Researcher: The target is signal peptidase complex subunit 2 from Cyberlindnera jadinii.

Target sequence: MNFKTANIHSTQDMRNAVDERLPLVLSTLGYQESFILVDTKLALGYLSVLAAGGAFLLEKKLKFEEGLPYLKLLLLAYFILTSLSWLYQKFVIKNTIYTGKKGKNVVTIGGEVDKYTPEYKLTITVKSEGRDAGSTQEVVLPFTSVFDKYGNLHEGELAAWIKDQLELNEKNK

Starting minibinder: QRRRERAAREVEQVSMNILRAILLSLLKKGDDEDDDIIELLIIFLEAQANMQDDDELKEQVREDIRYAKRRLARRRRQ

Predicted structure:
């Protein structure tokens, strides 16, 4: 009874609906969601807040002359942490919307929408435990195949589609 | 994962706002030795603002930077 609904005239709204339900759909296929990528970025963020907060407290609690070397150190630490966080986002996370595992397989799904077509381009990477390289494929989900005319997301059709793409990836290894 | 992604964005905004508070506090104190720190904060805040998607926060940060640059220029003329 609880369909996820989206405005079918907005590709971003439809993307958001798919992204929200994708972990549930993959859970029905036996995948357990992993938060390692986001939690790593979040940990870097919390460390940078601690550095900035420490700098703030030093500036408030100590005379400027007493705290200047420590203030410079904390601001430098802040800059390093935020630069690492930015690099991690840009080169590791990129456009990833889901990471999960089933048995020895780790699946990473990235997504992007085309501005001019009602299509969701998904990059599916499957990496087997004990292998150095994964198998990556780019597939296209037409929004019309999973949304009805009222904007309801049919999770069964999404599940079937994703299952087919994962099975094709397995065969093409 | 959406909650964690939102948290990561909010943490970035919090850290930026802390730096803004430090910048403004240093400008109010007027200590001669803090000009290098103020310039460094301006550089950091500019870089961070360019990575933000929130146009209102970006404009707030850029306004703080413009204010800081004007105050530094006034200090150097005196």
């Amino acid at each position: 009874m609880n369909f996820k609904t989206a405005n079918i005239h907005s590709t971003q709204d439809m993307r958001n609906a798919v992204d929200e339900r994708l972990p549930l759909v993959l859970s029905t296929l036996g995948y357990q969601e992993s938060f390692i990528l986001v939690d790593t970025k979040l940990a870097l963020g919390y460390l940078s807040v601690l550095a900035a907060g420490g700098a703030f407290l030093l500036e408030k609690k100590l005379k400027f002359e007493e705290g200047l070397p420590y203030l410079k150190l904390l601001l430098l630490a802040y800059f390093i942490l935020t630069s690492l966080s930015w690099l991690y986002q840009k080169f590791v996370i990129k456009n990833t919307i889901y990471t999960g595992k089933k048995g020895k397989n780790v699946v990473t799904i990235g997504g992007e929408v085309d501005k001019y077509t009602p299509e969701y381009k998904l990059t599916i990477t499957v990496k087997s435990e004990g292998r150095d390289a994964g198998s990556t494929q780019e597939v296209v989900l037409p929004f019309t195949s999973v949304f009805d005319k009222y904007g309801n997301l049919h999770e069964g059709e999404l599940a079937a589609w994703i299952k087919d793409q994962l099975e094709l990836n397995e065969k093409n290894k | 994962q959406r909650r964690r992604e939102r948290a990561a964005r909010e943490v970035e905004q919090v850290s930026m706002n802390i730096l803004r508070a430090i910048l403004l506090s240093l400008l109010k104190k007027g200590d001669d030795e803090d000009d290098d720190i103020i310039e460094l904060l301006i550089i950091f805040l500019e870089a961070q603002a360019n990575m933000q998607d929130d146009d209102e926060l970006k404009e707030q940060v850029r306004e703080d930077i413009r204010y800081a640059k004007r105050r530094l220029a006034r200090r150097r003329r005196q």

Modeller: All structures and binding effects here come from prediction, not laboratory measurement.

Researcher: Suppose someone swaps I18L, F44T and M51Q into the binder. Is that a predicted upgrade for binding?

Modeller: Yes, an upgrade, and this mutant becomes the baseline. In the binder's first helix, L18 keeps a hydrophobic contact with target A52 and F56 but leaves G53. In the second, the smaller T44 trades target L75 for Y78 and keeps F79, while binder L40 picks up L75. Q51 lies against target W86, as methionine does. The helices may fit better, but no single mutation can take the credit.

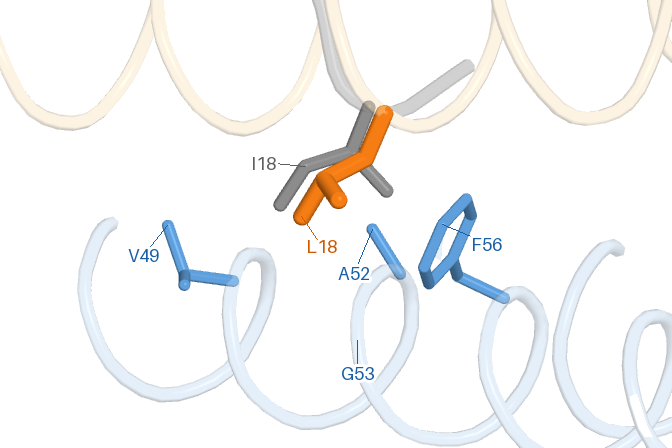
I18L beside target A52, G53 and F56, with the old side chain gray, the new one orange and target residues blue. Throughout, dashed lines are the polar contacts of just the one model drawn; the text counts only contacts that most of the models share.

Researcher: How would you classify the predicted effect of Q1S and R2H on binding?

Modeller: Essentially unchanged, so the baseline stays. At the binder's tip, S1 gives up glutamine's contacts with target F35 and V38. H2 only grazes target E20, and arginine has no stable partner in this baseline. The tip seems to contribute little.

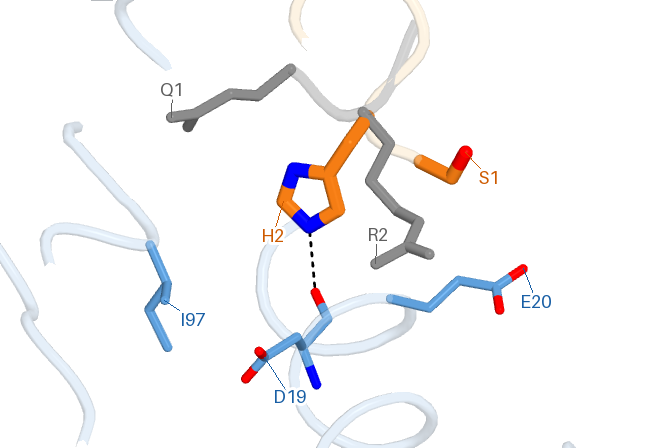
Q1S and R2H near target D19 and E20, with the old binder overlaid on the new pose.

Researcher: Do E5P, L26Q and Q51N compromise recognition of the target?

Modeller: No, predicted recognition is unaffected, and none is kept. P5 still meets target V38. Q26 hydrogen-bonds to target E59 where leucine simply rests against it, and N51 adds a hydrogen bond to target W86. Binder K29 loses its bond to the E59 backbone, so gains and losses may cancel.

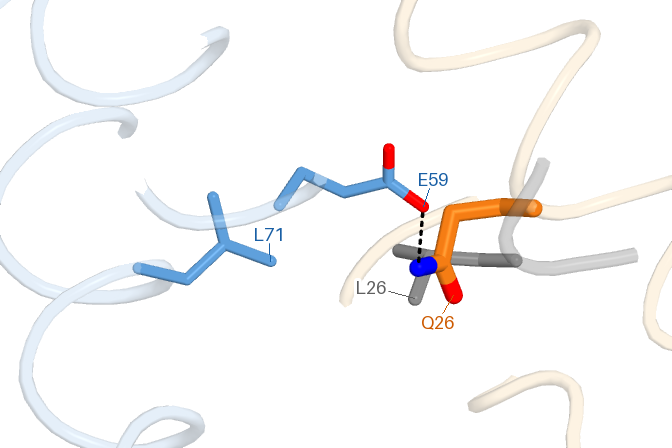
L26Q with target E59 and L71.

Researcher: Would swapping in A21D and E33P be an upgrade?

Modeller: No, the prediction is more of a wash, and the baseline holds. D21 touches target F56 just as alanine does. In the binder's loop, P33 removes a negative charge near target E65 and settles against F64. That relief may be offset as binder K29 loses its backbone bond to target E59 and binder D36 its salt bridge to target K72.

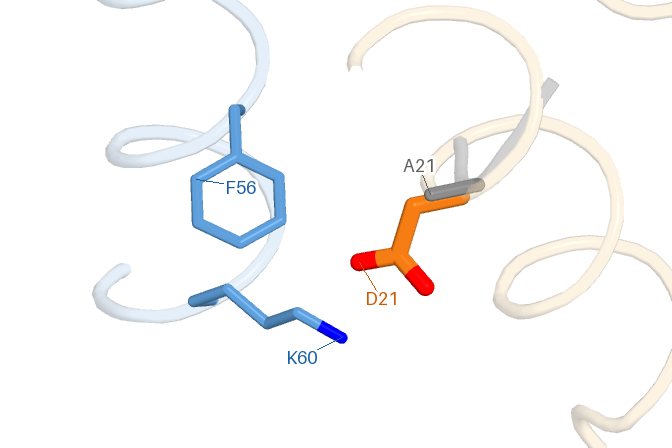
A21D with target F56 and K60.

Researcher: With L18H and D36T, is binding increased, decreased or unchanged?

Modeller: Sharply decreased in the prediction, so both are dropped. H18 lies against target A52, G53 and F56, a nonpolar patch that probably suits leucine or isoleucine better than a polar ring. T36 forfeits the salt bridge to target K72, but the previous mutant loses that without net harm, which points toward H18.

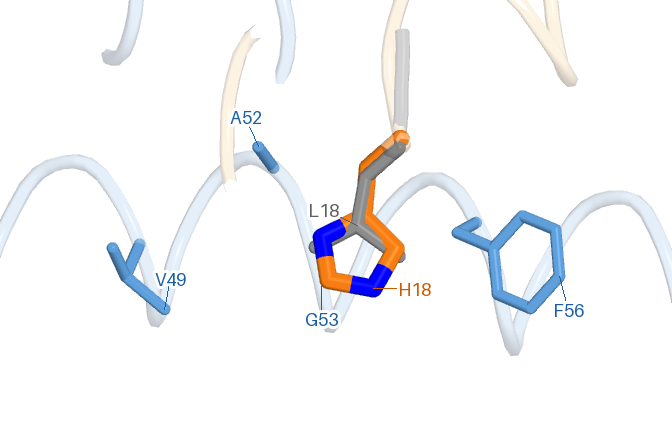
L18H against target V49, A52, G53 and F56.

Researcher: Does recognition suffer with E12Y, S15N and E33D?

Modeller: Yes, predicted recognition is badly compromised, and the baseline stands. Y12 loses the salt bridge to target K41 and finds no lasting replacement. N15 still touches target V49 and Y78, but its hydrogen bond moves from Y78 to S48. D33 only brushes target F64 and L68. Larger side chains at 12 and 15 may crowd the first helix's binding face.

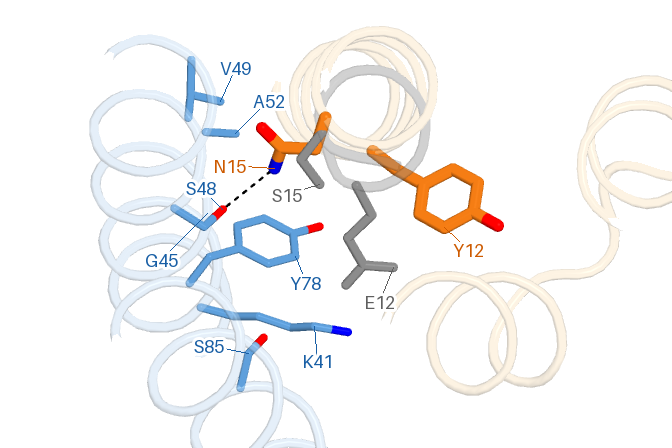
S15N and E12Y near target K41, S48, V49 and Y78.

Researcher: Suppose Q1S goes in with L40F. Is that an upgrade?

Modeller: Yes, a predicted upgrade, and the new baseline. In the second helix, F40 contacts target L75 and F79, whereas leucine contacts L75 and L76. An aromatic ring plausibly covers this greasy surface better. S1 keeps only target F35. Since Q1S makes no difference alongside R2H, L40F is the likelier cause, though it isn't isolated.

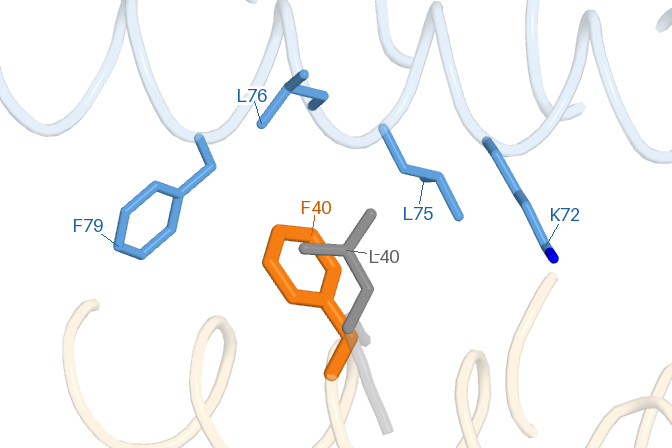
L40F with target L75, L76 and F79.

Researcher: How do you classify R4Q, D31N and I37A?

Modeller: Predicted binding is greatly decreased, so none carries forward. Q4 reduces a salt bridge with target D39 to a hydrogen bond and lets go of V38. A37 is too short to reach target L68 and K72 as isoleucine does. N31 preserves the loop's contact with target F64. Either the lost charge pair or the lost packing could be responsible.

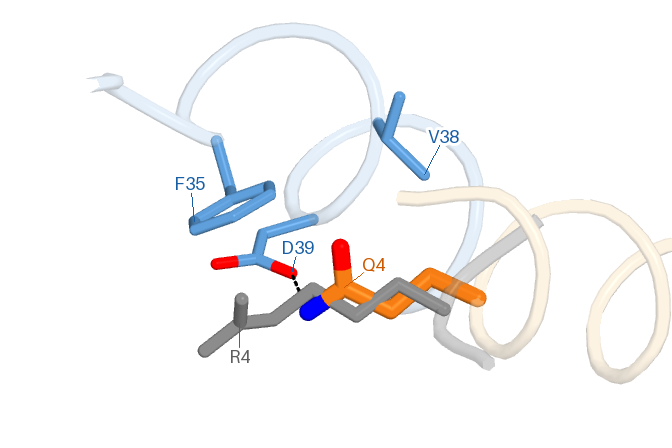
R4Q with target F35, V38 and D39.

Researcher: Do E12Y, S15L and Q48M compromise recognition?

Modeller: Yes, severely in the prediction, and the baseline remains. The mutant has no reliable modelled placement, so I can't describe new contacts. The mutations remove the side chains that form a salt bridge to target K41 and, from 15 and 48, hydrogen bonds to target Y78. Bulk at 12 and 15 is again suspect, but this is only inference.

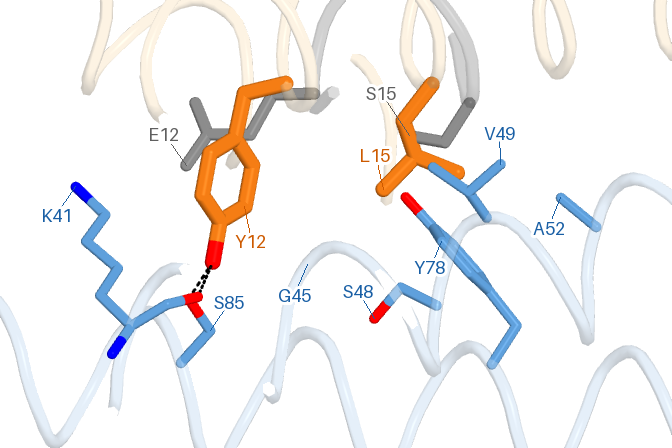
S15L and E12Y near target K41, V49 and Y78.

Researcher: Would A8V, S15G and I43F be an upgrade?

Modeller: Yes, the prediction calls it an upgrade, and all three join the baseline. V8 rests on target K41 and L42, where alanine hardly reaches L42. F43 meets target F79, giving a previously idle position an aromatic partner. G15 surrenders the hydrogen bond to target Y78 and only skims V49, A52 and Y78. Given the asparagine and leucine mutants, room at 15 may matter more than that bond.

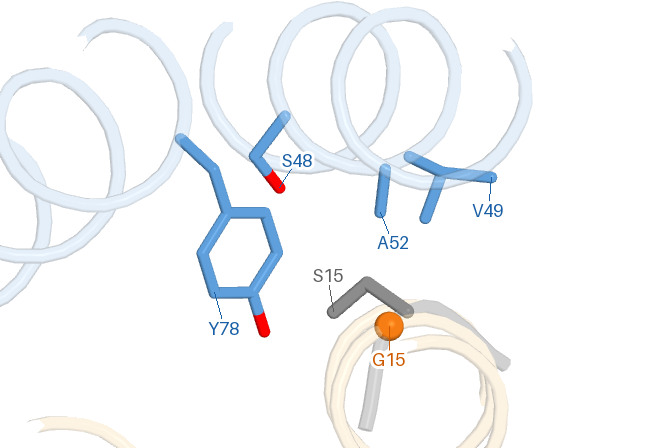
S15G with target V49, A52 and Y78.

Researcher: Which way does binding go with V8A, A21Q and D31G?

Modeller: It is computed to be about unchanged, so the baseline keeps V8. A8 retains target L42 but loses K41, as does the salt bridge from binder E12. Q21 stays on target F56, and G31 releases F64. That the reversal is tolerated suggests V8 isn't the main source of the previous gain.

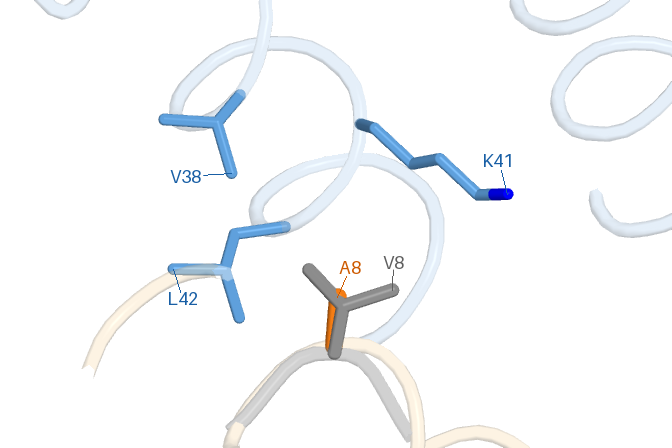
V8A with target K41 and L42.

Researcher: Is recognition compromised by E12A, L26F and D34E?

Modeller: No, it is expected to be unaffected, and the baseline stays. A12 cannot pair with target K41. F26 shifts from target E59 toward L71 while keeping F64, which E34 also still touches. The K41 salt bridge looks dispensable, so its loss alone probably doesn't explain the E12Y mutants.

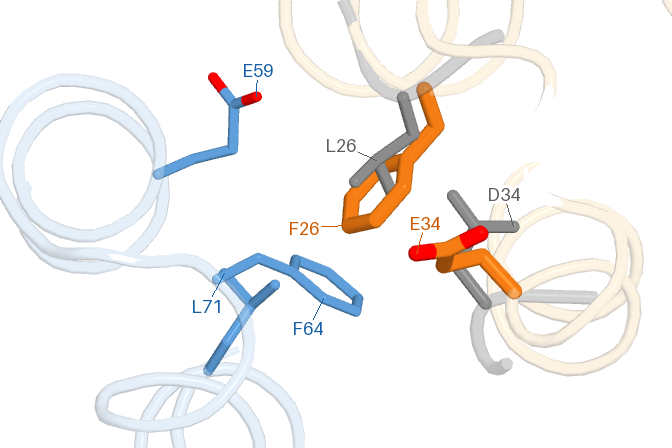
L26F and D34E with target E59, F64 and L71.

Researcher: Suppose someone introduces V11F, E12W and I37V. An upgrade?

Modeller: No, a large predicted downgrade, and they are discarded. F11 extends beyond target G45 and Y46 to L42 and V49. W12 abandons target K41 for T82 and S85. V37 keeps target K72 but loses F64 and L68. The added contacts don't explain the drop. It does fit two patterns: every mutant with an aromatic at 12, or a smaller residue at 37, fares much worse.

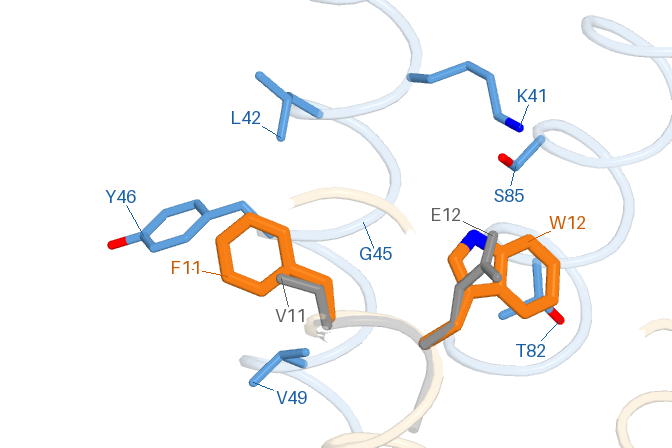
V11F and E12W with target K41, G45, Y46, T82 and S85.

Researcher: How would you classify V11T, K29R and I37L?

Modeller: Predicted binding is unchanged, as is the baseline. T11, close to valine in size, keeps target G45 and Y46 and adds V49. R29 only glances off target E59, losing lysine's salt bridge and backbone bond. L37 moves from target F64 and L68 to L71 and L75, retaining K72. A full-sized hydrophobic side chain seems sufficient there.

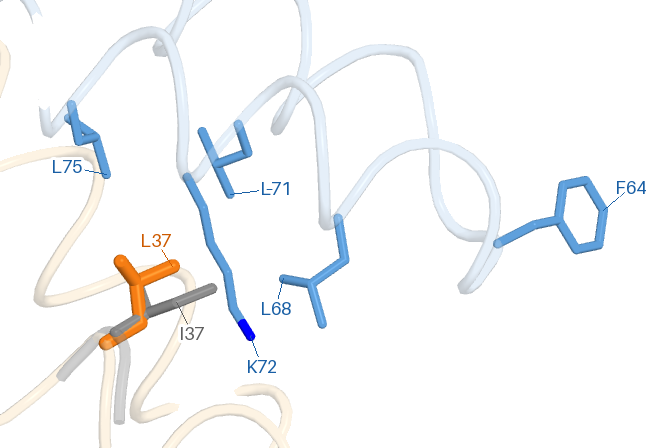
I37L with target F64, L68, L71, K72 and L75.

Researcher: Do A7D and Q48S compromise recognition?

Modeller: No, modelled recognition holds level, and neither is adopted. D7 touches target L42 as alanine does. The short S48 loses glutamine's hydrogen bond to target Y78 and scarcely reaches the ring, so that bond appears optional too.

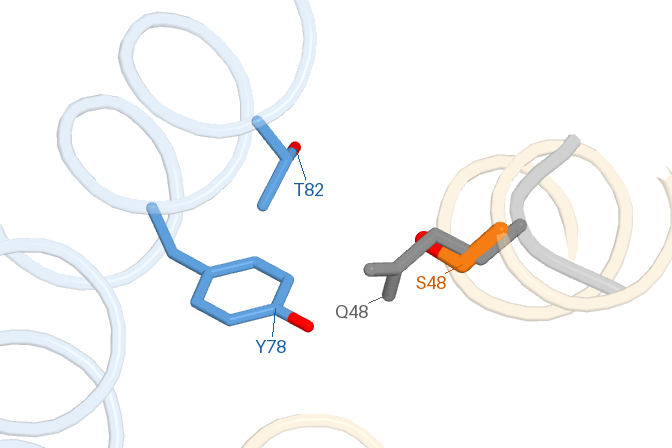
Q48S with target Y78 and T82.

Researcher: Would R2L, T44N and Q51R be an upgrade?

Modeller: No, a predicted wash, leaving the baseline in place. L2 replaces a salt bridge to target E20 with simple contact. N44 sits against target Y78 and F79 like threonine. R51 keeps target W86 and hydrogen-bonds to S83, while binder F40 loses target F79. These exchanges seem to balance.

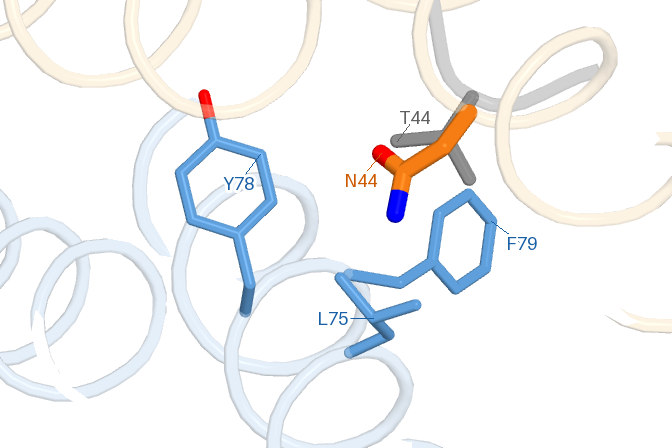
T44N with target Y78 and F79.

Researcher: Which design is best overall, and what does this target want?

Modeller: The one carrying Q1S, A8V, S15G, I18L, L40F, I43F, F44T and M51Q. It is predicted to bind far better than the start, with a confidently modelled interface.

Final sequence: SRRRERAVREVEQVGMNLLRAILLSLLKKGDDEDDDIIEFLIFTLEAQANQQDDDELKEQVREDIRYAKRRLARRRRQ

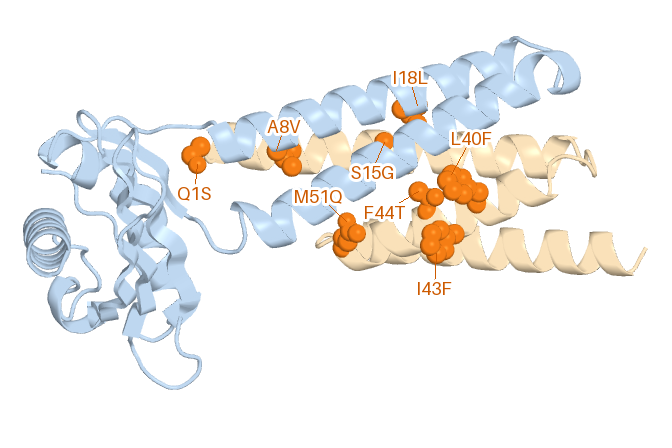
The final complex, with the target pale blue, the binder pale orange and side chains that differ from the start as orange spheres.

Modeller: The predictions favor two helices laid along a largely hydrophobic target surface. In the first, they favor modest size at 11 against target G45 and Y46, a tiny residue at 15, and aliphatic L18 and I22 against target F56. In the second, they favor isoleucine or leucine at 37 near target K72, phenylalanines at 40 and 43 by target F79, and a small polar residue at 44 by Y78. Binder R4 paired with target D39 looks worth keeping, whereas polar contacts from 2, 12, 29 and 48 appear expendable.

The predictions argue against aromatics at 12, anything larger than serine at 15, histidine at 18 and shrinking 37. Because the mutations come in groups, each of these preferences is an inference.